The target is a plasmid stabilization protein from Frankia, possibly just one domain of it.

Target sequence: MSDLYDVQWSRSARRAIAEELPESVASAVLKLATGPLREEPRRVGKPLHEPFDGLWSARRATYRVIYSIDDDKRLVMIEMVKRRRHSYRP

Starting nanobody, numbered sequentially rather than by an antibody scheme: QVQLQESGGGLVQPGGSLRLSCAASGSTVSTSIVGWYRQAPGKQREPVAISLPSGTTKYAEPVKGRFTISRDNAQNKVYLQMNSLKPEDTAVYYCWLLSKYSPPDSWGQGTQVTVSS

Modelled complex:
């Protein structure tokens, strides 16, 4: 049956996948989004605390995927893919 | 280094309006999670409003319908329009920003809002 969440992406997160992230990181984030986030978004990440209450973070390599969960709409919105440290190389 | 500068606070009568402004440098507002929180004397700080890159906004219950968060991506600013102000809204208001590239979350120095007759 359909207990899965829909996953949607902010424009910023879509651009990160398409253009900014290393290919291996983009692939890992896509695997997260097409599987575990749809199935168990509260298990695969951790809730953030003030001032980011209501947001969640899942780690992949040196990146974190920041998302929100709307149970009424069964929607996970991926808001940002955040680097842990700014790289010297563009 | 991200720097945030709040402005627009002041003394206002109950029922009045104020517009707070937050100028950001060292990071890009359009790709960041941004928001406002406030702290009244003797109280813990509390979230007021959040704006997500998706366009989603969220508000604390006491301010829903009265406050509106917005962005001006071209000027790299965040705003908080506060209408129908009440004495309970008296606090120092802080802008905050979480960017893709900066290591910690960032917030500014705050701007005082006082709602009093």
């Amino acid at each position: 049956m359909s207990d899965l969440y829909d996953v949607q992406w902010s424009r910023s997160a879509r651009r990160a996948i398409a253009e900014e992230l290393p290919e291996s990181v983009a692939s890992a984030v896509l695997k997260l989004a097409t599987g575990p986030l749809r199935e168990e978004p509260r298990r695969v990440g951790k809730p953030l605390h003030e001032p980011f209450d209501g947001l969640w973070s899942a780690r992949r390599a040196t990146y974190r995927v920041i998302y929100s969960i709307d149970d009424d709409k069964r929607l996970v919105m991926i808001e940002m893919v955040k680097r842990r440290r700014h790289s010297y190389r563009p | 280094q991200v720097q945030l500068q709040e402005s627009g606070g002041g003394l206002v009568q109950p029922g009045g309006s104020l517009r707070l402004s937050c100028a950001a440098s060292g990071s890009t507002v359009s790709t960041s999670i941004v928001g406002w929180y406030r702290q009244a004397p003797g109280k813990q700080r509390e979230p007021v409003a959040i704006s997500l890159p998706s366009g989603t906004t969220k508000y604390a219950e006491p301010v829903k319908g009265r406050f509106t968060i917005s962005r001006d991506n071209a000027q790299n600013k965040v705003y908080l329009q506060m209408n129908s102000l009440k004495p309970e809204d008296t606090a120092v208001y802080y802008c905050w920003l979480l960017s893709k590239y900066s290591p910690p979350d960032s917030w500014g120095q705050g701007t005082q809002v006082t709602v009093s007759s």

Every structure here was computed rather than measured, and each verdict on binding rests on a prediction about the interface.

## Mutant 1: L52H

L52→H, in the binder's CDR2, underperformed the starting design in silico. It replaced an aliphatic side chain with a polar ring, but neither version had a reliable pose on the target, so the loss could not be traced to a contact. The starting design remained the template, the design on which each new mutant was built and against which it was judged.

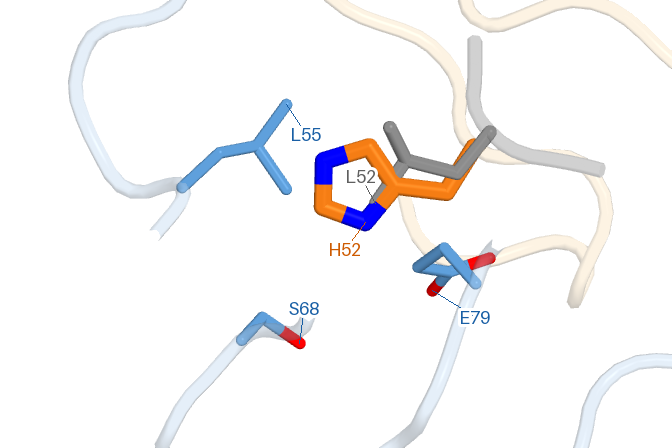
L52→H near target L55, S68 and E79, with the old side chain in gray, the new one in orange and the target's residues in blue. Dashes in these pictures mark polar contacts in a single prediction; some don't hold up in repeat predictions, and the text doesn't count them.

## Mutant 2: K58V

With K58→V, further along CDR2, the nanobody was predicted to bind worse. A long, positively charged side chain became a short, branched hydrophobic one. The placement on the target was still uncertain and offered no explanation, and K58 stayed.

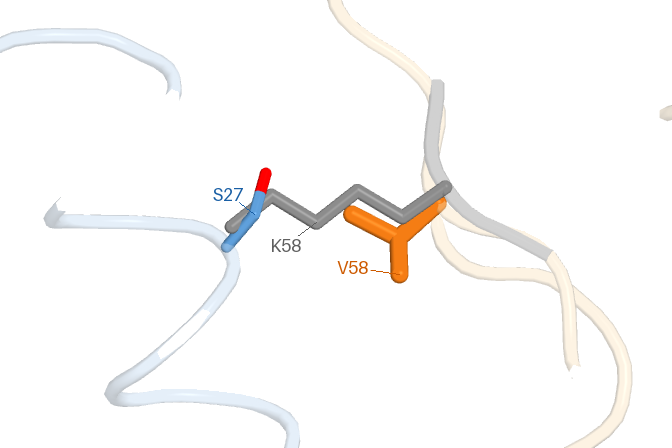
K58→V near target S27, with the old binder laid onto the new pose.

## Mutant 3: P53K

The CDR2 mutation P53→K underperformed the template in silico. Proline restricts the backbone, whereas lysine frees it and adds a charge. Either change might have mattered, but without a trustworthy pose they could not be told apart. The proline was retained.

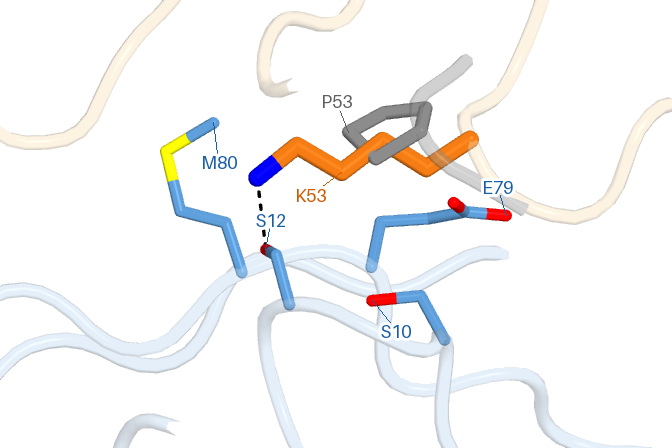
P53→K with target S10, S12, E79 and M80.

## Mutant 4: T56F

T56→F left predicted binding about where it was. An aromatic ring gave CDR2 much more hydrophobic surface than the small, polar threonine had, yet the nanobody still found no well-defined position on the target. The template was unchanged.

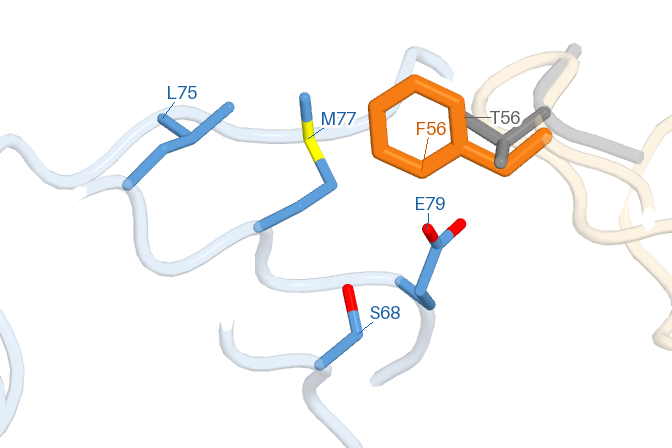
T56→F with target S68, L75, M77 and E79.

## Mutant 5: L52E/W96L/Y101Q

The combination L52→E/W96→L/Y101→Q was predicted to bind worse. It put an acid into CDR2 and removed two aromatic rings from CDR3. The pose remained unresolved, no single mutation could be blamed, and all three were dropped.

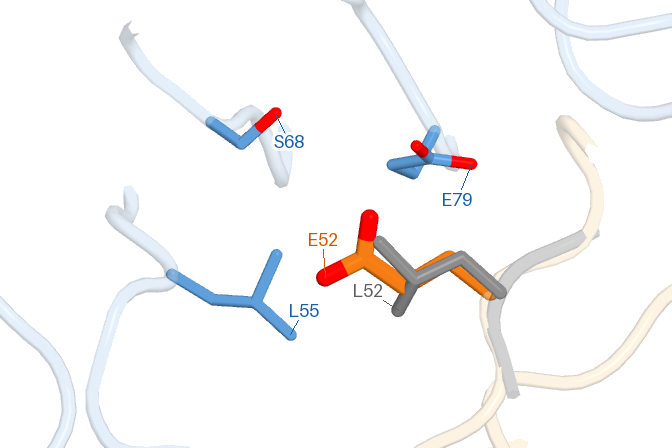
L52→E, from the triple mutant, with target L55, S68 and E79.

## Mutant 6: L52I

L52→I underperformed in silico. Isoleucine has leucine's size and much the same hydrophobicity, but it branches closer to the backbone. That suggested shape mattered at this position, although there were no dependable contacts to confirm it. Leucine stayed.

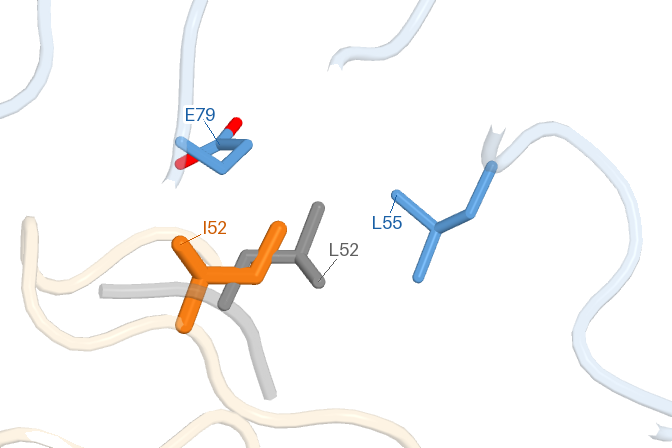
L52→I with target L55 and E79.

## Mutant 7: K100P

K100→P, in CDR3, outperformed the template in silico. The nanobody now took up a well-defined pose, with P100 resting against target M80 and, in CDR2, binder L52 lying against target L55 and E79.

M80 belongs to a target strand that continues through K82 and R83. Proline offered the methionine a compact nonpolar surface and may have held the loop in a suitable shape. Removing a positive charge near that basic stretch may also have helped. This mutant became the template.

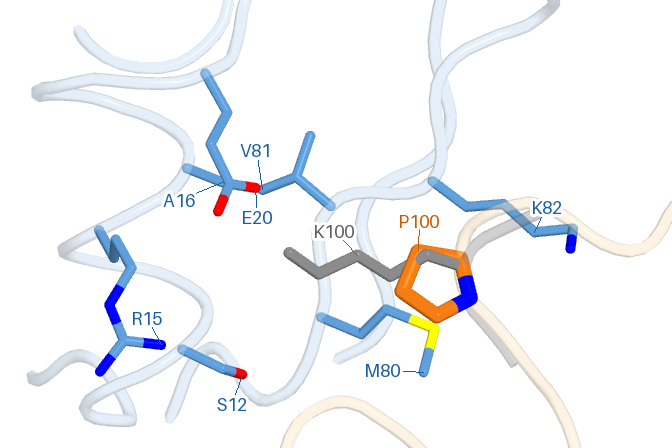
K100→P with target S12, R15, A16, E20, M80, V81 and K82.

## Mutant 8: L52Y

On the template carrying P100, L52→Y was predicted to bind far worse. The leucine had fitted against target L55 and E79, and with tyrosine in its place the pose became uncertain again. Perhaps this particular interface could not accommodate the larger, stiffer ring, but the model left no reliable contacts to examine. The mutation was not kept.

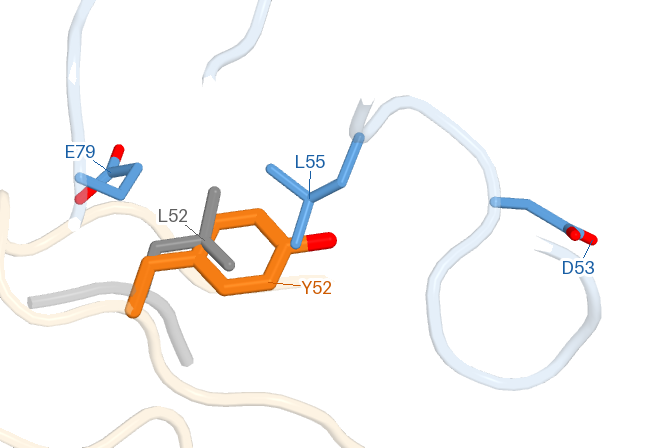
L52→Y with target D53, L55 and E79.

## Mutant 9: T56I/L98E/Y101D

Together, T56→I/L98→E/Y101→D outperformed the template in silico. In CDR2, T56 had made no consistent contact, whereas I56 settled against target M77, a natural hydrophobic partner. In CDR3, L98 had only grazed target I66, M80 and K82, while E98 formed salt bridges with target R64 and K82. Binder Y101 had brushed target E20, K82 and R83, and the aspartate replacing it held no lasting contact.

The added packing and the charge pairing were both plausible sources of the gain, and D101 made the loop more acidic near a basic surface. Their separate contributions were unknown, and all three entered the template.

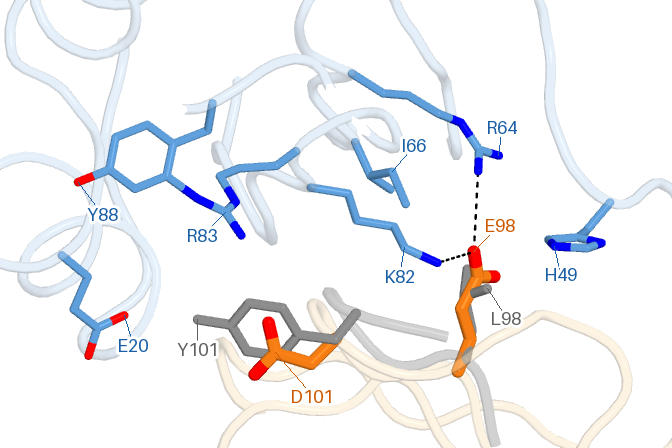
L98→E and Y101→D with target E20, H49, R64, I66, K82, R83 and Y88.

## Mutant 10: S54R

Predicted binding was far worse after S54→R in CDR2. The serine had sat against target M77 and hydrogen-bonded to target E79, both through its side chain and by way of the backbone. Arginine touched the same residues and made a salt bridge with E79, but those hydrogen bonds disappeared, and neighboring binder P53 lost its hold on E79.

A small residue apparently let the loop lie close to the target strand, and an ion pair at the end of a long, flexible side chain did not make up for that fit. S54 stayed.

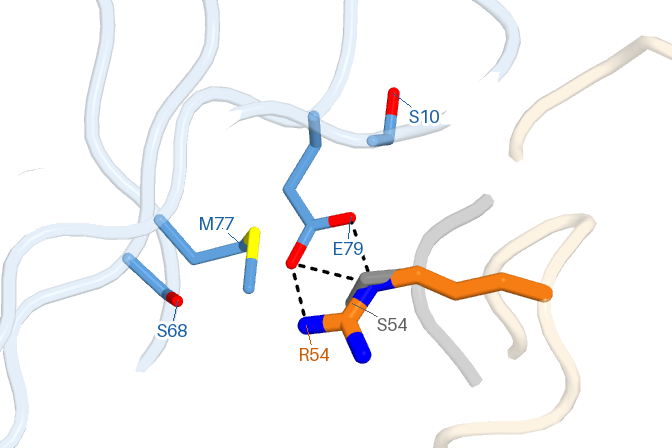
S54→R with target S10, S68, M77 and E79.

## Mutant 11: I50L/S54G/I56D

The CDR2 triple mutant I50→L/S54→G/I56→D underperformed in silico. L50 kept the isoleucine's contact with target F52 and also reached target H49, to which binder Y37, in the framework, gained a hydrogen bond. G54 preserved the backbone hydrogen bond with target E79 but had no hydroxyl to offer it and no longer touched target M77. D56 also lost M77.

Giving up the packing on that methionine and the serine's side-chain bond may have outweighed the gains at H49, though the mutations were not separated. None was carried forward.

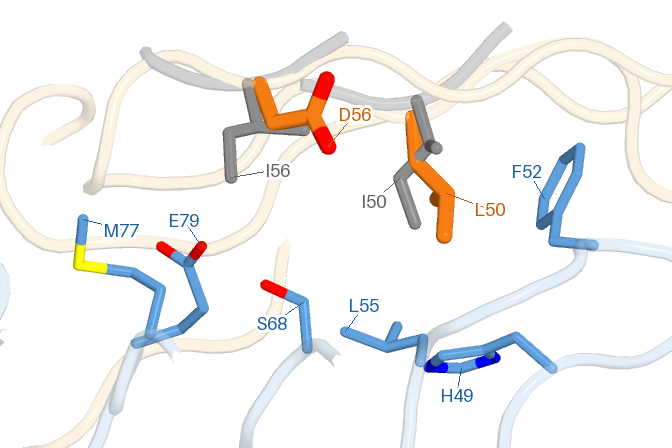
I50→L and I56→D with target H49, F52, L55, S68, M77 and E79.

## Mutant 12: L52Y

L52→Y, now on the template containing I56, E98 and D101, was predicted to bind better. Tyrosine met the same target residues as leucine, L55 and E79, while the contacts around it shifted. Binder I33, in CDR1, moved from target I66 to F52. In the framework, binder Y37 came against target P51, and binder P47 exchanged target P51 and F52 for E50.

The same mutation had been strongly unfavorable in mutant 8, so its effect depended on the background. Possibly the mutations acquired since then anchored the nanobody well enough for it to adjust around the ring without losing its pose. Y52 joined the template.

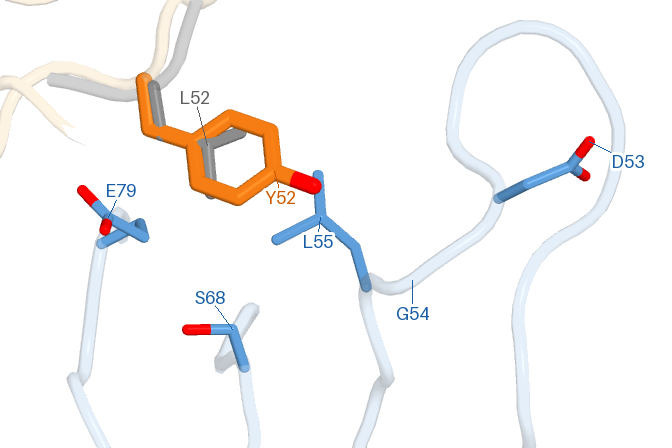
L52→Y with target D53, G54, L55, S68 and E79.

## Mutant 13: P103W

P103→W, in CDR3, underperformed by a wide margin in silico. The proline had made only glancing contact with target R85, and the tryptophan leaned on target K82. Elsewhere, binder I33 slipped from target F52 back to I66, and binder P47 returned to target P51 and F52. Binder Y37 lost target P51, and binder I56 lost target M77.

Much of the rearrangement seen with Y52 was thus undone. The bulky indole may have displaced the nanobody, or the proline may have been needed to shape the loop despite its slight contact. P103 was retained.

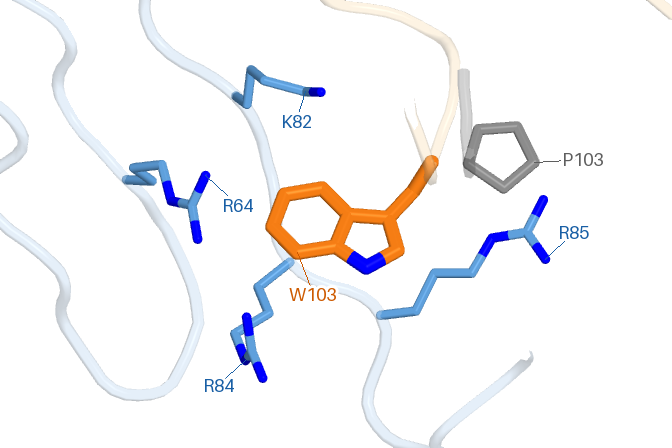
P103→W with target R64, K82, R84 and R85.

## Mutant 14: T31D/P53L/E98L

With T31→D/P53→L/E98→L, spanning all three CDRs, the nanobody was predicted to bind far worse. T31 had rested on S12 in a target helix, whereas D31 only skimmed S12 and M80. L53 traded the proline's packing on target E79 for a backbone hydrogen bond to it and contact with target M80. E98 had been touching target F52 and pairing with target K82; L98 lay against M80 and K82 but could not form a salt bridge.

Binder I33 shifted toward target L55 and E79, both it and binder I50 let go of target F52, and binder P47 left target E50. Losing the charge pair and loosening the grip on F52 were plausible costs, but no one mutation could be singled out. The template stood.

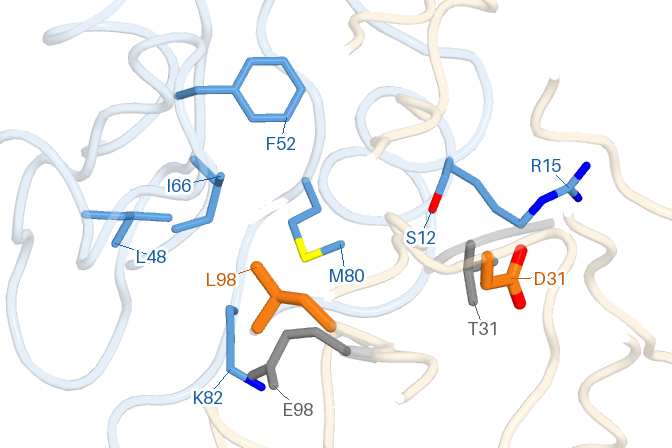
E98→L and T31→D with target S12, R15, L48, F52, I66, M80 and K82.

## Mutant 15: I56W

I56→W substantially underperformed the template in silico. Tryptophan kept the isoleucine's contact with target M77 and extended to target S68 and L75, so the contacts alone did not explain the drop. The ring may have been too large for CDR2 to sit comfortably. Phenylalanine had brought no gain here either, though on a template without a settled pose. I56 stayed.

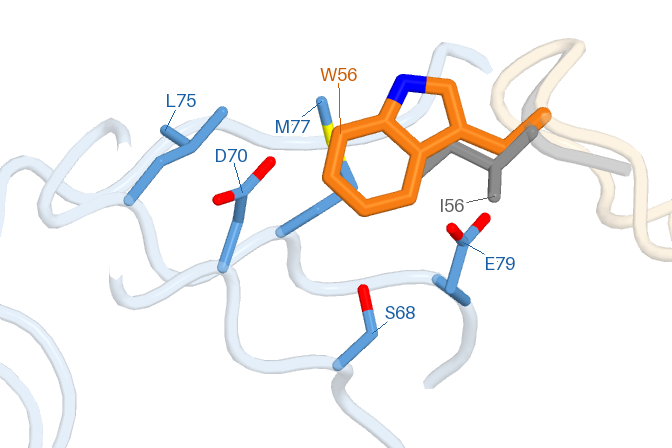
I56→W with target S68, D70, L75, M77 and E79.

## Mutant 16: D105L

Near the end of CDR3, D105→L outperformed the template in silico. The aspartate had no stable partner on the target, while leucine nestled against target P51 and F52. Binder I33 also gained contact with target L55, and binder Y37 both packed against target E50 and hydrogen-bonded to it.

The proline and phenylalanine form a nonpolar patch on a target loop, and leucine probably covered it better than a carboxylate could. Removing a negative charge near the loop's acidic residues may have contributed too. L105 was carried into the template.

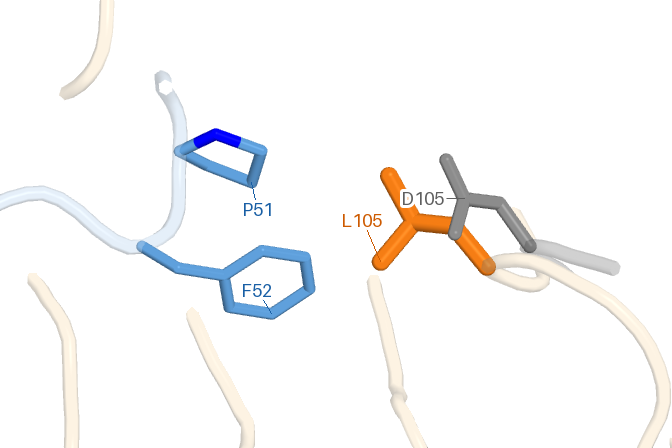
D105→L with target P51 and F52.

## Mutant 17: P53L

On its own, P53→L was predicted to bind far worse. As in mutant 14, leucine gave up the proline's packing on target E79, made a backbone hydrogen bond to it and touched target M80. Binder P47, I50 and L105 picked up target F52, L55 and H49, respectively. However, binder T31 lost target S12, binder I33 lost target F52, and binder Y37 lost its hydrogen bond to target E50.

Such scattered changes suggested that the whole nanobody had shifted. Since lysine had also been unfavorable here, proline probably served to fix the shape of CDR2. This mutation might have accounted for much of the drop in mutant 14, although the templates differed. P53 stayed.

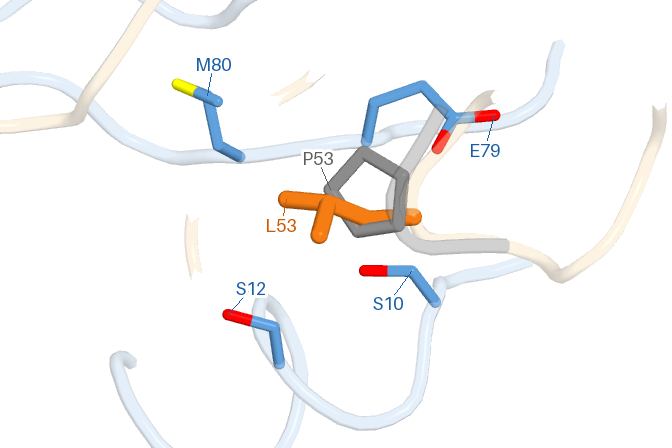
P53→L with target S10, S12, E79 and M80.

## The best design and what the predictions favor

The best design overall was mutant 16, carrying L52→Y/T56→I/L98→E/K100→P/Y101→D/D105→L. It had a confidently modelled interface and was predicted to bind far better than the starting nanobody.

Final sequence: QVQLQESGGGLVQPGGSLRLSCAASGSTVSTSIVGWYRQAPGKQREPVAISYPSGITKYAEPVKGRFTISRDNAQNKVYLQMNSLKPEDTAVYYCWLESPDSPPLSWGQGTQVTVSS

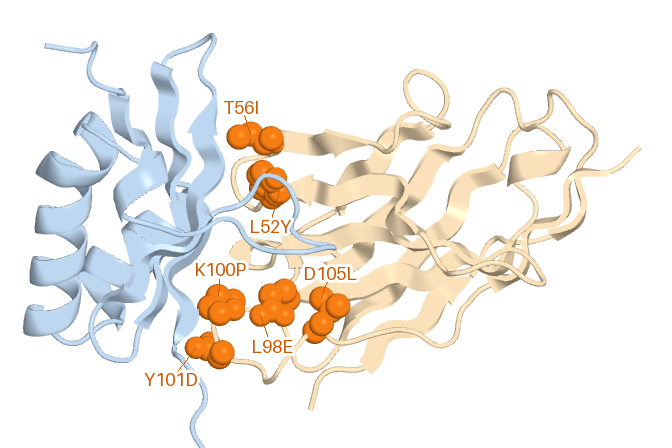
The whole final complex, with the target in pale blue, the binder in pale orange and the side chains that differ from the start as orange spheres.

Along the target strand from M77 to R83, the predictions favored close-fitting loops. In CDR2, that meant a medium-sized hydrophobic residue, I56, on target M77, a small hydrogen-bonding S54 at target E79, and a rigid P53 beside it. Binder Y52 suited target L55 and E79, but only once I56, E98 and D101 were present. In CDR3, P100 covered target M80 and made a backbone-to-backbone hydrogen bond with target R83. Target K82 was met by the acidic E98, whose benefit was never isolated, and by backbone hydrogen bonds involving binder S99 and S102.

On the target loop from E50 to L55, the predictions favored hydrophobic cover. Binder I33, I50, W96 and L105 gathered around target F52, with W96 and L105 also on target P51. The framework took part through P47 and the hydrogen-bonding Y37 at target E50, while binder T31 rested on target S12.

The changes to avoid, by these predictions, were replacing the binder's prolines at 53 and 103, putting a long side chain at 54 or a very bulky one at 56, and leaving an acid at 105 beside the nonpolar patch. A new salt bridge or a wider reach was not favored in itself, and mutants that disturbed the existing fit around target M77, E79 and F52 generally fared worse in silico.